Interviewer: The target is L-ribulose-5-phosphate 4-epimerase from Eubacterium.

Target sequence: MLDELKEQVCDMNKRLQKLGLVEFTWGNASALDKESGLVVIKPSGVEYDELSPKKMVVLDLDGNTIDGILKPSSDTYTHLEVYKAFPDVRAVVHTHSEFATVWAQVGRAIPAYGISQSDFCLGDIPCTKPLTSEEIYGEFEKNAGLSIAREFADRDYLSSPGALLRNHGPFAWGETIDEAIRNAVVIERLAKMAYLTETLDGDSNIAPQAMIDKNFFRKHSYHNK

Starting binder sequence: EEDMSEEDKADAFFDRMERRMRRHHHHHHHHHHHRHRRFGGGDLDARLRALRQRFEAFLESLQ

A model of the two together, with the target as the first chain:
């Protein structure tokens, strides 16, 4: 079932490898079928070169496997919570890309140092708060996704289409597969630029608020993205 | 003529953003019954007013 979306999600995951965002069996990407409300995701423990559409796993938003013979990715429940929290989202990407993961491990949001980030999102790229021991020993992957939802209580999840899951790695999303992939690429690039900026000068300041606002609203509100 | 002005498009964008933020904030806080929610909905209203002021400054700067 969902054969076309399985092909698209298989390709989606292979594109992450081609873009250099994933290695080994790390990372996982999913998409949601609007009509059925079902999610298609990468299987656990399969090398990217061995992925095929038939190996994709189909789940409902409650985590019940609807189709597929393999175990879904270990981060499945995190993806499902993102879809439940952010109704307009149709695709989610998770990677361990190098620079974004460094920021997640430090536990800091990526500061909006310049125009490139301001064109992409409104402000910083957030990092989630620490999970409690109860959350870690409980439904860990679900609680991780709930932490992303909490981080966005006062943010627009389409104007800031990604987050750093603390101690883990980036999550990026979009209203389409291509958009989610692009957002994952941009977050990694911005993470690298921010790291290098701080390396050159540890006392760097973010861009003036007017510059951040002008570039974001100009890019997103009435001009082409 | 059917095309909205740049200002009208920008206003529509901001209205969609505000609605998403209010919906997500409402859903999250009303279904969470634990200590993590110690700042009420008034904080969101103040933040959205500040954000709208920044957005309006941007609109005034358009040429």
């Amino acid at each position: 079932m969902l054969d076309e979306l399985k092909e698209q999600v298989c390709d989606m995951n292979k594109r992450l490898q081609k873009l250099g965002l994933v290695e080994f069996t790390w990372g996982n990407a999913s998409a949601l079928d609007k009509e059925s409300g079902l999610v298609v995701i990468k299987p656990s423990g399969v090398e990217y070169d061995e992925l095929s559409p038939k190996k994709m796993v189909v789940l409902d938003l409650d985590g019940n496997t609807i189709d597929g013979i393999l175990k879904p990715s270990s981060d499945t429940y995190t993806h499902l919570e993102v879809y439940k929290a952010f109704p307009d989202v149709r695709a989610v990407v998770h990677t361990h890309s190098e620079f974004a993961t460094v920021w997640a491990q430090v536990g800091r949001a990526i500061p909006a140092y310049g125009i490139s980030q301001s064109d992409f999102c409104l402000g910083d790229i957030p990092c989630t708060k620490p999970l409690t021991s109860e959350e870690i020993y409980g439904e860990f992957e679900k609680n991780a996704g709930l932490s992303i939802a909490r981080e966005f209580a006062d943010r627009d999840y389409l104007s800031s289409p990604g987050a750093l899951l603390r101690n883990h790695g980036p999550f990026a999303w979009g209203e389409t597969i291509d958009e989610a992939i692009r957002n994952a690429v941009v977050i990694e690039r911005l993470a690298k630029m921010a790291y290098l900026t701080e390396t050159l000068d540890g006392d760097s300041n973010i861009a003036p608020q007017a510059m951040i606002d002008k570039n974001f609203f100009r890019k997103h509100s009435y001009h082409n993205k | 003529e059917e095309d909205m002005s740049e200002e009208d498009k920008a206003d529509a964008f901001f209205d969609r953003m505000e609605r998403r933020m209010r919906r997500h904030h409402h859903h999250h806080h009303h279904h969470h019954h634990h200590r993590h929610r110690r700042f009420g909905g008034g904080d969101l209203d103040a933040r959205l007013r500040a954000l709208r002021q920044r957005f309006e400054a941007f609109l005034e700067s358009l040429q």

All structures and binding outcomes here are computed predictions, not laboratory measurements.

The first change is F55I, in the binder's second helix, where Phe55 rests against target Phe217. Before I put it on the order sheet, does it hurt binding?

Designer: Yes, predicted binding suffers badly, so we keep the parent sequence. Ile55 still touches Phe217, but a branched side chain probably cannot replace the fit between aromatic rings. Binder Arg47 also trades its salt bridge with target Asp154 for a backbone hydrogen bond.

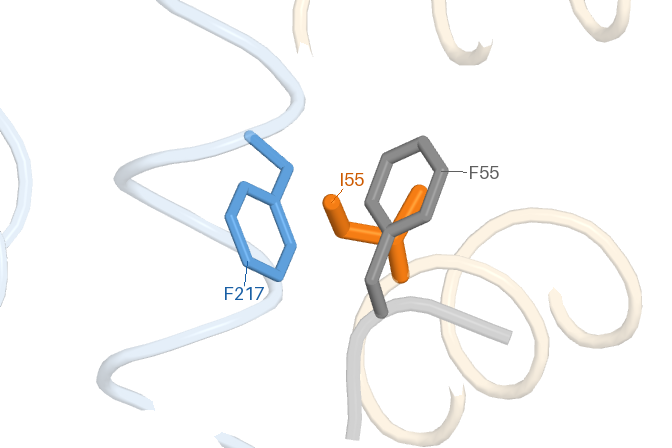
F55I beside target Phe217, with the old side chain gray, the new one orange and target residues blue. The close-ups each come from a single predicted structure, whose polar contacts are dashed; the discussion ignores those that don't recur across predictions.

Interviewer: Next come R20S, M21K, L44I and R47P. In the binder's first helix, Arg20 forms a salt bridge with target Asp156, and Met21 contacts target Arg155 and Asp156. In the second, Leu44 grazes target Asp154 and Arg47 pairs with it. Do these changes do anything to binding?

Designer: Yes, they greatly weaken it in the prediction, leaving no reliable bound arrangement. Removing salt bridges and putting proline in a helix could both contribute.

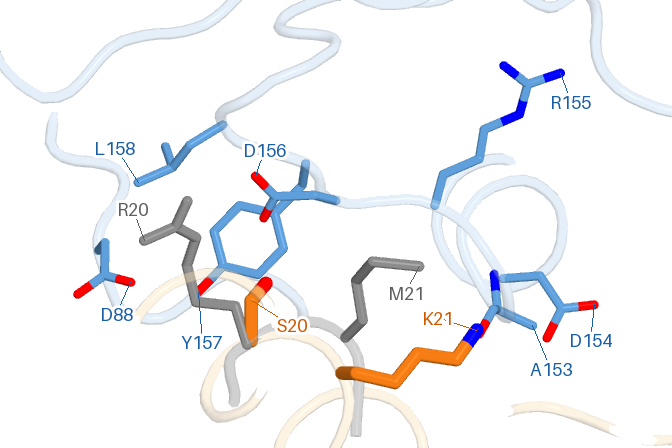
R20S and M21K laid onto the parent's pose, near target Asp154, Arg155 and Asp156.

Interviewer: Take E6D, A10P, F13I and L62I. Binder Glu6, Ala10 and Leu62 lie by target Tyr222, while binder Phe13 nestles among target Phe216, Phe217, His220 and Ser221. Does this variant bind less or more avidly than the parent sequence?

Designer: Less avidly, as modelled. Pro10 meets Tyr222, but Asp6 lets go, Ile62 only brushes it, and Ile13 misses both phenylalanines. Lost packing is plausible, though no single change can be blamed.

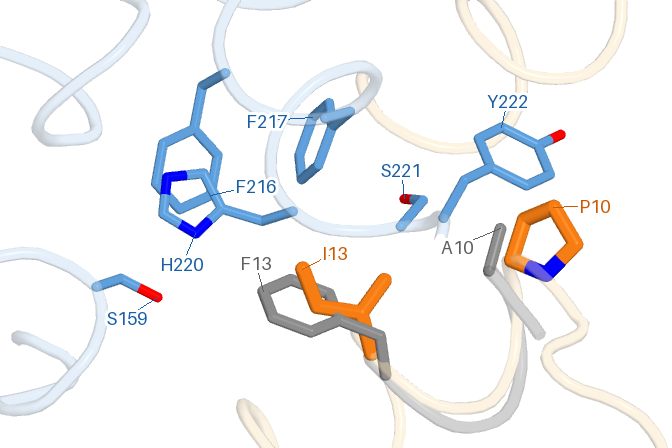
F13I and A10P near target Phe216, Phe217, Ser221 and Tyr222.

Interviewer: Now R19D, H24N, H32F and F39L. Of these binder residues, only His24 has steady contacts, hydrogen-bonding to the backbone of target Ala85 and Ala149 and packing beside target Phe86. Would ordering this set cost me binding?

Designer: No, it is predicted to be essentially neutral, and the parent stays. Asn24 bonds to the backbone of target Phe152 instead, and Phe32 reaches target Leu146. Gains and losses may cancel.

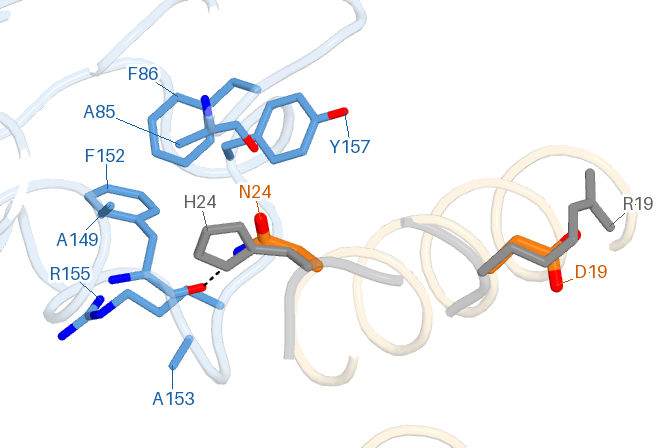
H24N and R19D, with target Ala85, Phe86, Ala149 and Phe152.

Interviewer: Binder Lys9, early in the first helix, skims target Ser221 and Tyr222. Does K9E do anything at all?

Designer: Yes, it strengthens predicted binding, and this becomes the parent sequence. Glu9 packs against Tyr222 and hydrogen-bonds to the backbone of target His223, while binder Ala10 gains a backbone bond with Ser221. Unlike lysine, glutamate can accept a hydrogen bond, which probably helps secure this target loop.

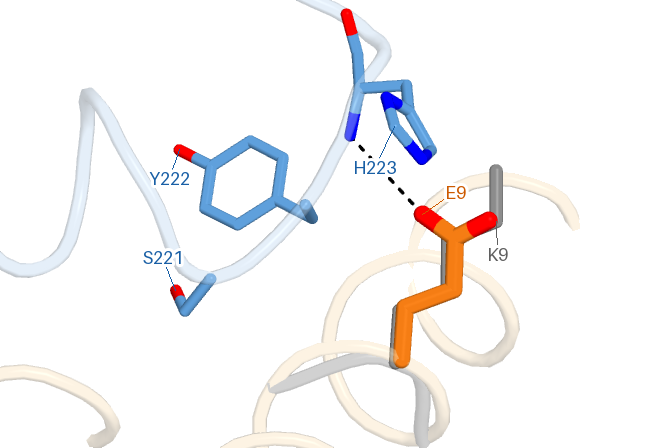
K9E beside target Ser221, Tyr222 and His223.

Interviewer: Consider F13Q, H24F, R38Q and R54Q. Binder Phe13 and His24 hold the contacts we discussed, Arg38 has no steady partner, and Arg54 forms a salt bridge with target Asp213. Less or more avid?

Designer: Far less avid by prediction, with no dependable placement on the target. Aromatic packing, hydrogen bonds and a charge pair are all at stake, so the causes cannot be separated.

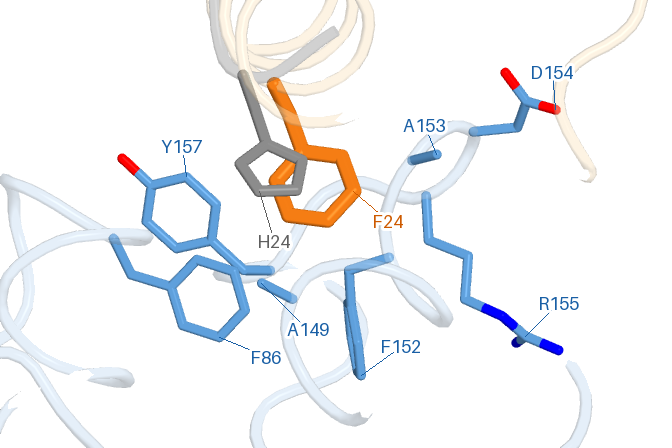
H24F laid onto the parent's pose, near target Phe86, Ala149 and Phe152.

Interviewer: Suppose I order F13V alone, replacing the binder ring that sits against target Phe216 and Phe217. Does it hurt?

Designer: Yes, computed binding drops sharply. Val13 reaches only target Ser221, and binder Glu9 loses its bond to target His223. Valine seems too short to fill this aromatic patch and support the neighboring contacts.

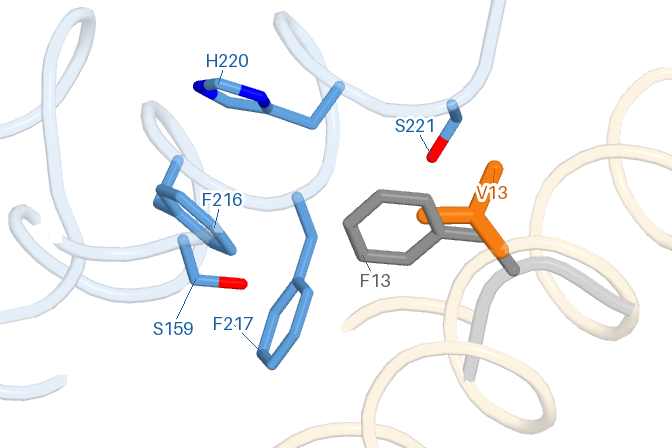
F13V with target Phe216, Phe217, His220 and Ser221.

Interviewer: R47Q removes the binder charge paired with target Asp154. Does that affect binding?

Designer: Not really, the prediction is neutral, so Arg47 stays. Gln47 still lies against Asp154 without the salt bridge, suggesting that this charge pair contributes little.

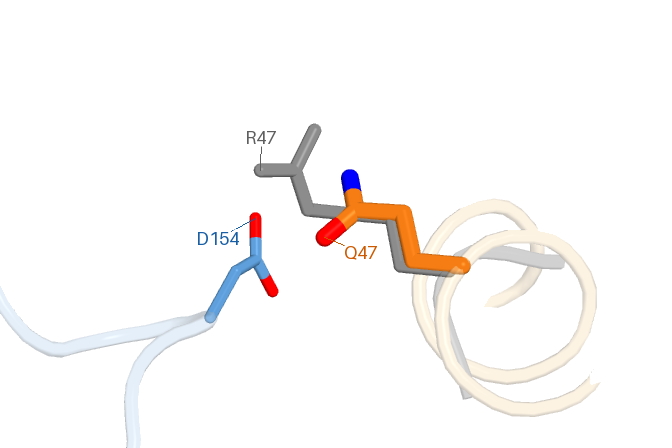
R47Q beside target Asp154.

Interviewer: H24S shrinks the binder histidine that bonds to target Ala85 and Ala149. Is the variant less or more avid?

Designer: About equally avid, as predicted, and it is not adopted. Ser24 makes only glancing contacts around target Phe152 and Ala153, while binder His25 now bonds to Ala153 through its own backbone. The histidine's many contacts at position 24 apparently matter less than they look.

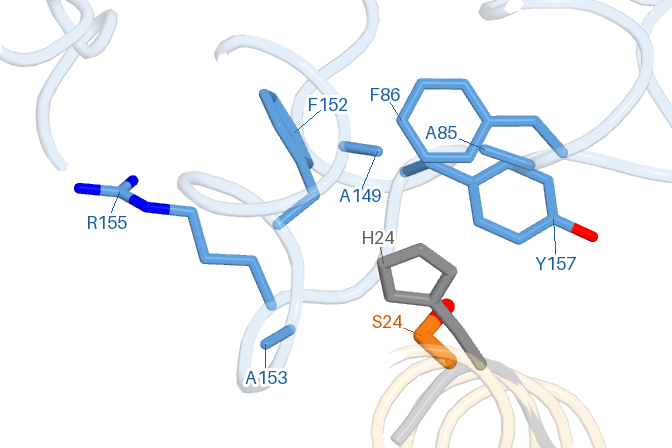
H24S near target Ala85, Ala149, Phe152 and Ala153.

Interviewer: And H24N by itself, replacing that same histidine? Would it harm binding if I ordered it?

Designer: No, modelled binding hardly moves, and the parent stands. Asn24 bonds to the backbone of target Phe152, while binder His25 loses its bond to target Ala153. This site seems to tolerate smaller polar residues.

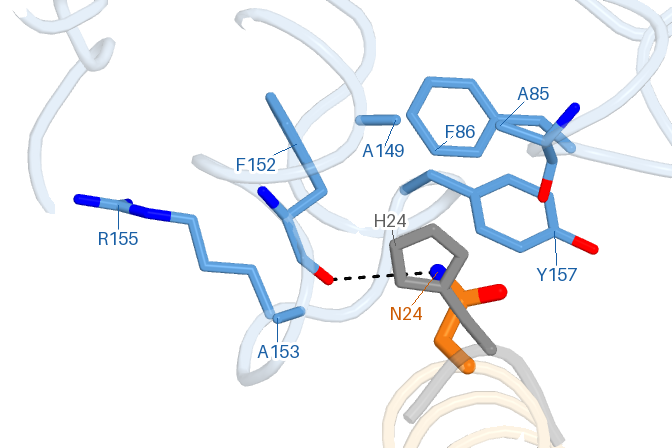
H24N near target Ala85, Ala149, Phe152 and Ala153.

Interviewer: This round has F13E, H28I, R38Y and R54W. Binder Phe13 occupies the aromatic patch, His28 touches target Arg150 and Ala153, Arg38 is unengaged, and Arg54 pairs with target Asp213. Any effect?

Designer: Yes, a large predicted weakening, with no convincing complex. A carboxylate among aromatic rings is probably costly, but the other changes may share the blame.

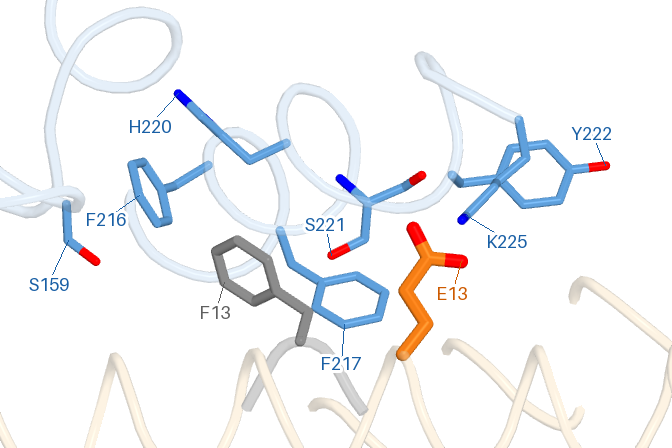
F13E with target Phe216, Phe217, His220 and Ser221.

Interviewer: What about M17N, M21Q, H28Y and R54Y? Both binder methionines touch target Asp156, with Met17 also reaching target Phe216. Binder His28 meets target Arg150, and Arg54 has its salt bridge. Less or more avid?

Designer: Much less avid in the prediction, and its position on the target is uncertain. Polar amides may pack less well than methionines, and tyrosine cannot supply arginine's charge, but neither idea is tested alone.

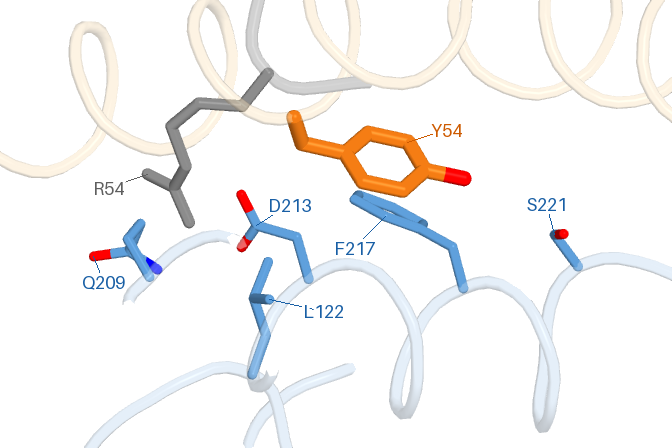
R54Y laid onto the parent's pose, near target Gln209, Asp213 and Phe217.

Interviewer: Next are F13Y, H24L, R54M and F55Y. Binder Phe13 and Phe55 both touch target Phe217, His24 bonds to target backbone, and Arg54 pairs with target Asp213. Before I order it, does binding suffer?

Designer: Yes, severely, according to the prediction, and no trustworthy pose emerges. Keeping both rings aromatic does not save this combination. The added hydroxyls might fit poorly, or the lost polar contacts might be responsible.

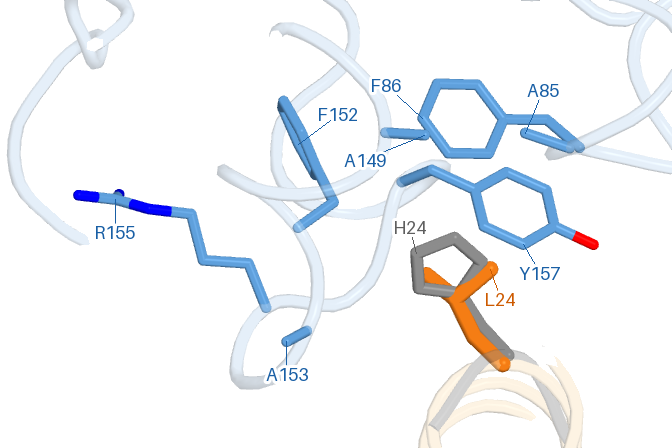
H24L near target Ala85, Phe86, Ala149 and Phe152.

Interviewer: Then E6K, H28L, H32F and L44F. Binder Glu6 touches target Tyr222, His28 meets target Arg150 and Ala153, His32 has no steady contact, and Leu44 grazes target Asp154. Do they do anything?

Designer: Yes, they strengthen predicted binding, and all four enter the parent sequence. Lys6 keeps Tyr222, Leu28 adds target Ala149, Phe32 lies against Arg150, and Phe44 packs against Asp154. Binder Phe39 also settles onto Arg150 and Ala153, although binder His25 loses a bond to Asp154. Nonpolar side chains probably suit those alanines and the arginine's hydrocarbon stem, but the credit belongs to the set.

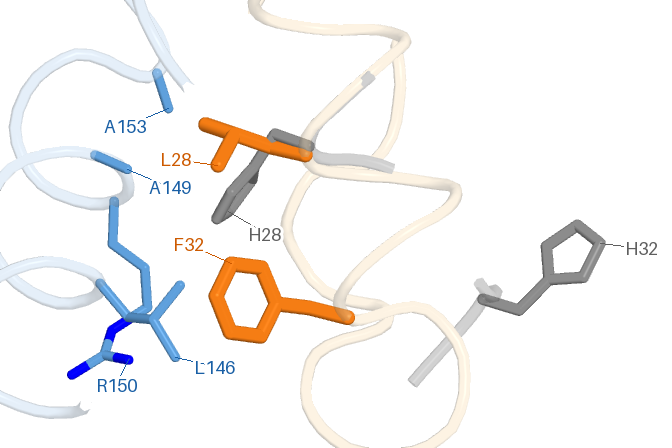
H28L and H32F with target Leu146, Ala149, Arg150 and Ala153.

Interviewer: Now E9T, M21Q, L51Y and R54H. Binder Glu9 bonds to target His223, Met21 contacts target Arg155 and Asp156, Leu51 brushes target Leu122, and Arg54 pairs with target Asp213. Less or more avid than the new parent?

Designer: Far less avid, as computed, with no well-defined binding mode. Shorter side chains at positions 9 and 54 may miss their partners, though the other changes could matter too.

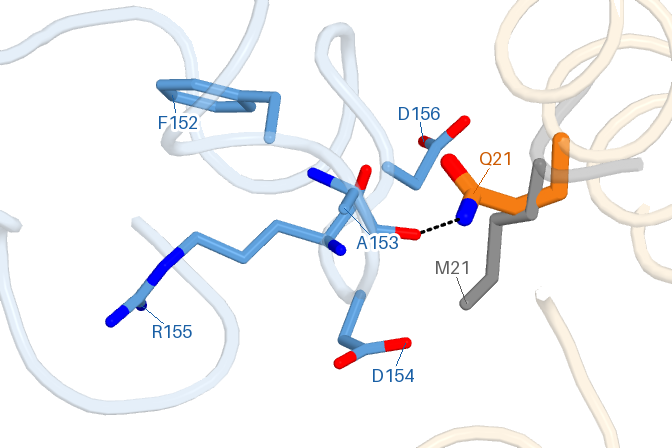
M21Q near target Asp154, Arg155 and Asp156.

Interviewer: F13P puts proline in place of the binder ring facing target Phe216 and Phe217. Would that order hurt binding?

Designer: Yes, predicted binding suffers. Pro13 retains only target Ser221, and binder Lys6 and Glu9 release target Tyr222, with Glu9 also losing His223. Again the missing ring is a likely cause, perhaps with helix distortion. Binder Leu51 and Arg54 gain contact with Phe217, which may soften the loss.

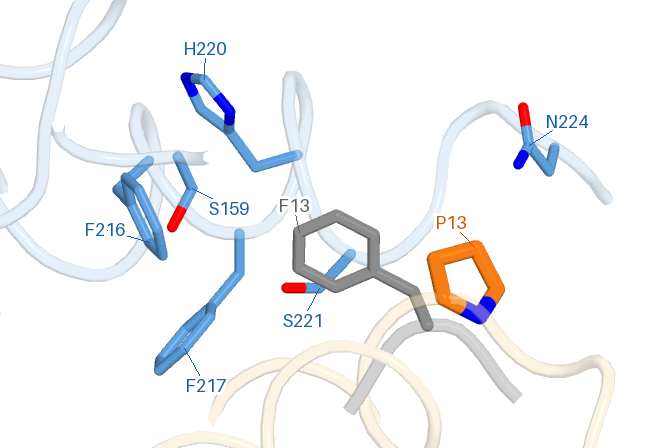
F13P with target Phe216, Phe217, His220 and Ser221.

Interviewer: Binder Met17 rests against target Asp156. Does M17L do anything?

Designer: Not really, it is neutral as modelled, and Met17 stays. Leu17 keeps that contact, so a similarly sized nonpolar residue seems to serve.

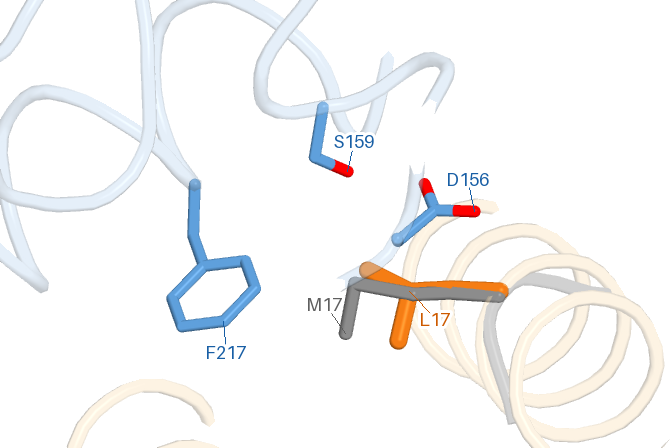
M17L with target Asp156, Ser159 and Phe217.

Interviewer: Take F14Y, H27R, H31I and F39L. Binder Phe14 touches target Phe217, His27 skims target Lys84, His31 meets target Leu146, and Phe39, in a loop, covers target Arg150 and Ala153. Less or more avid?

Designer: About equally avid by prediction, so the parent is unchanged. Tyr14 keeps Phe217, while Arg27, Ile31 and Leu39 make only light contacts. These may be forgiving edge positions, though the contacts do not explain why thinner packing costs so little.

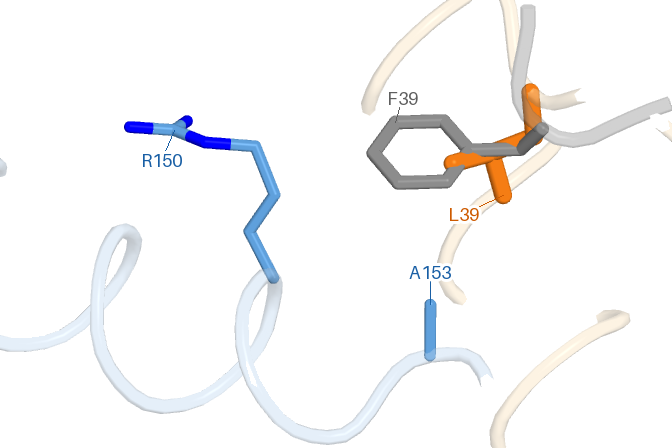
F39L beside target Arg150 and Ala153.

Interviewer: Which design comes out best overall?

Designer: The one carrying E6K, K9E, H28L, H32F and L44F. It is predicted to bind better than the start, with a confidently modelled interface.

Final binder sequence: EEDMSKEDEADAFFDRMERRMRRHHHHLHHHFHHRHRRFGGGDFDARLRALRQRFEAFLESLQ

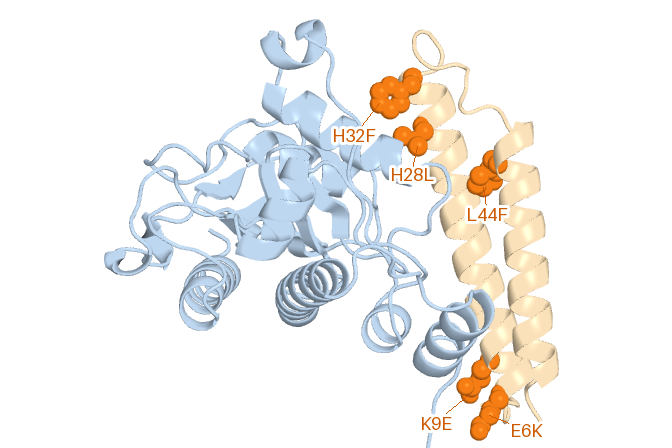
The final complex, target pale blue and binder pale orange, with side chains that differ from the start as orange spheres.

Interviewer: So what does this target want from a binder?

Designer: The predictions favor phenylalanines at binder positions 13 and 55, against the aromatic patch around target Phe217, where binder Phe14 and Phe58 also sit. They favor glutamate at 9, reaching the backbone of target His223. As a group, Leu28, Phe32 and Phe44 are favored along target Ala149 to Asp154, in a set that also includes Lys6.

Binder Arg20, Met21 and Arg54, facing target Asp156 and Asp213, are prudent to keep. Every variant replacing them fares much worse in prediction, although always with other changes present. There is more freedom elsewhere: position 17 accepts leucine, 24 serine or asparagine, and 47 glutamine.

Above all, the predictions argue against trading the rings at 13 and 55 for smaller side chains, and against proline at 13.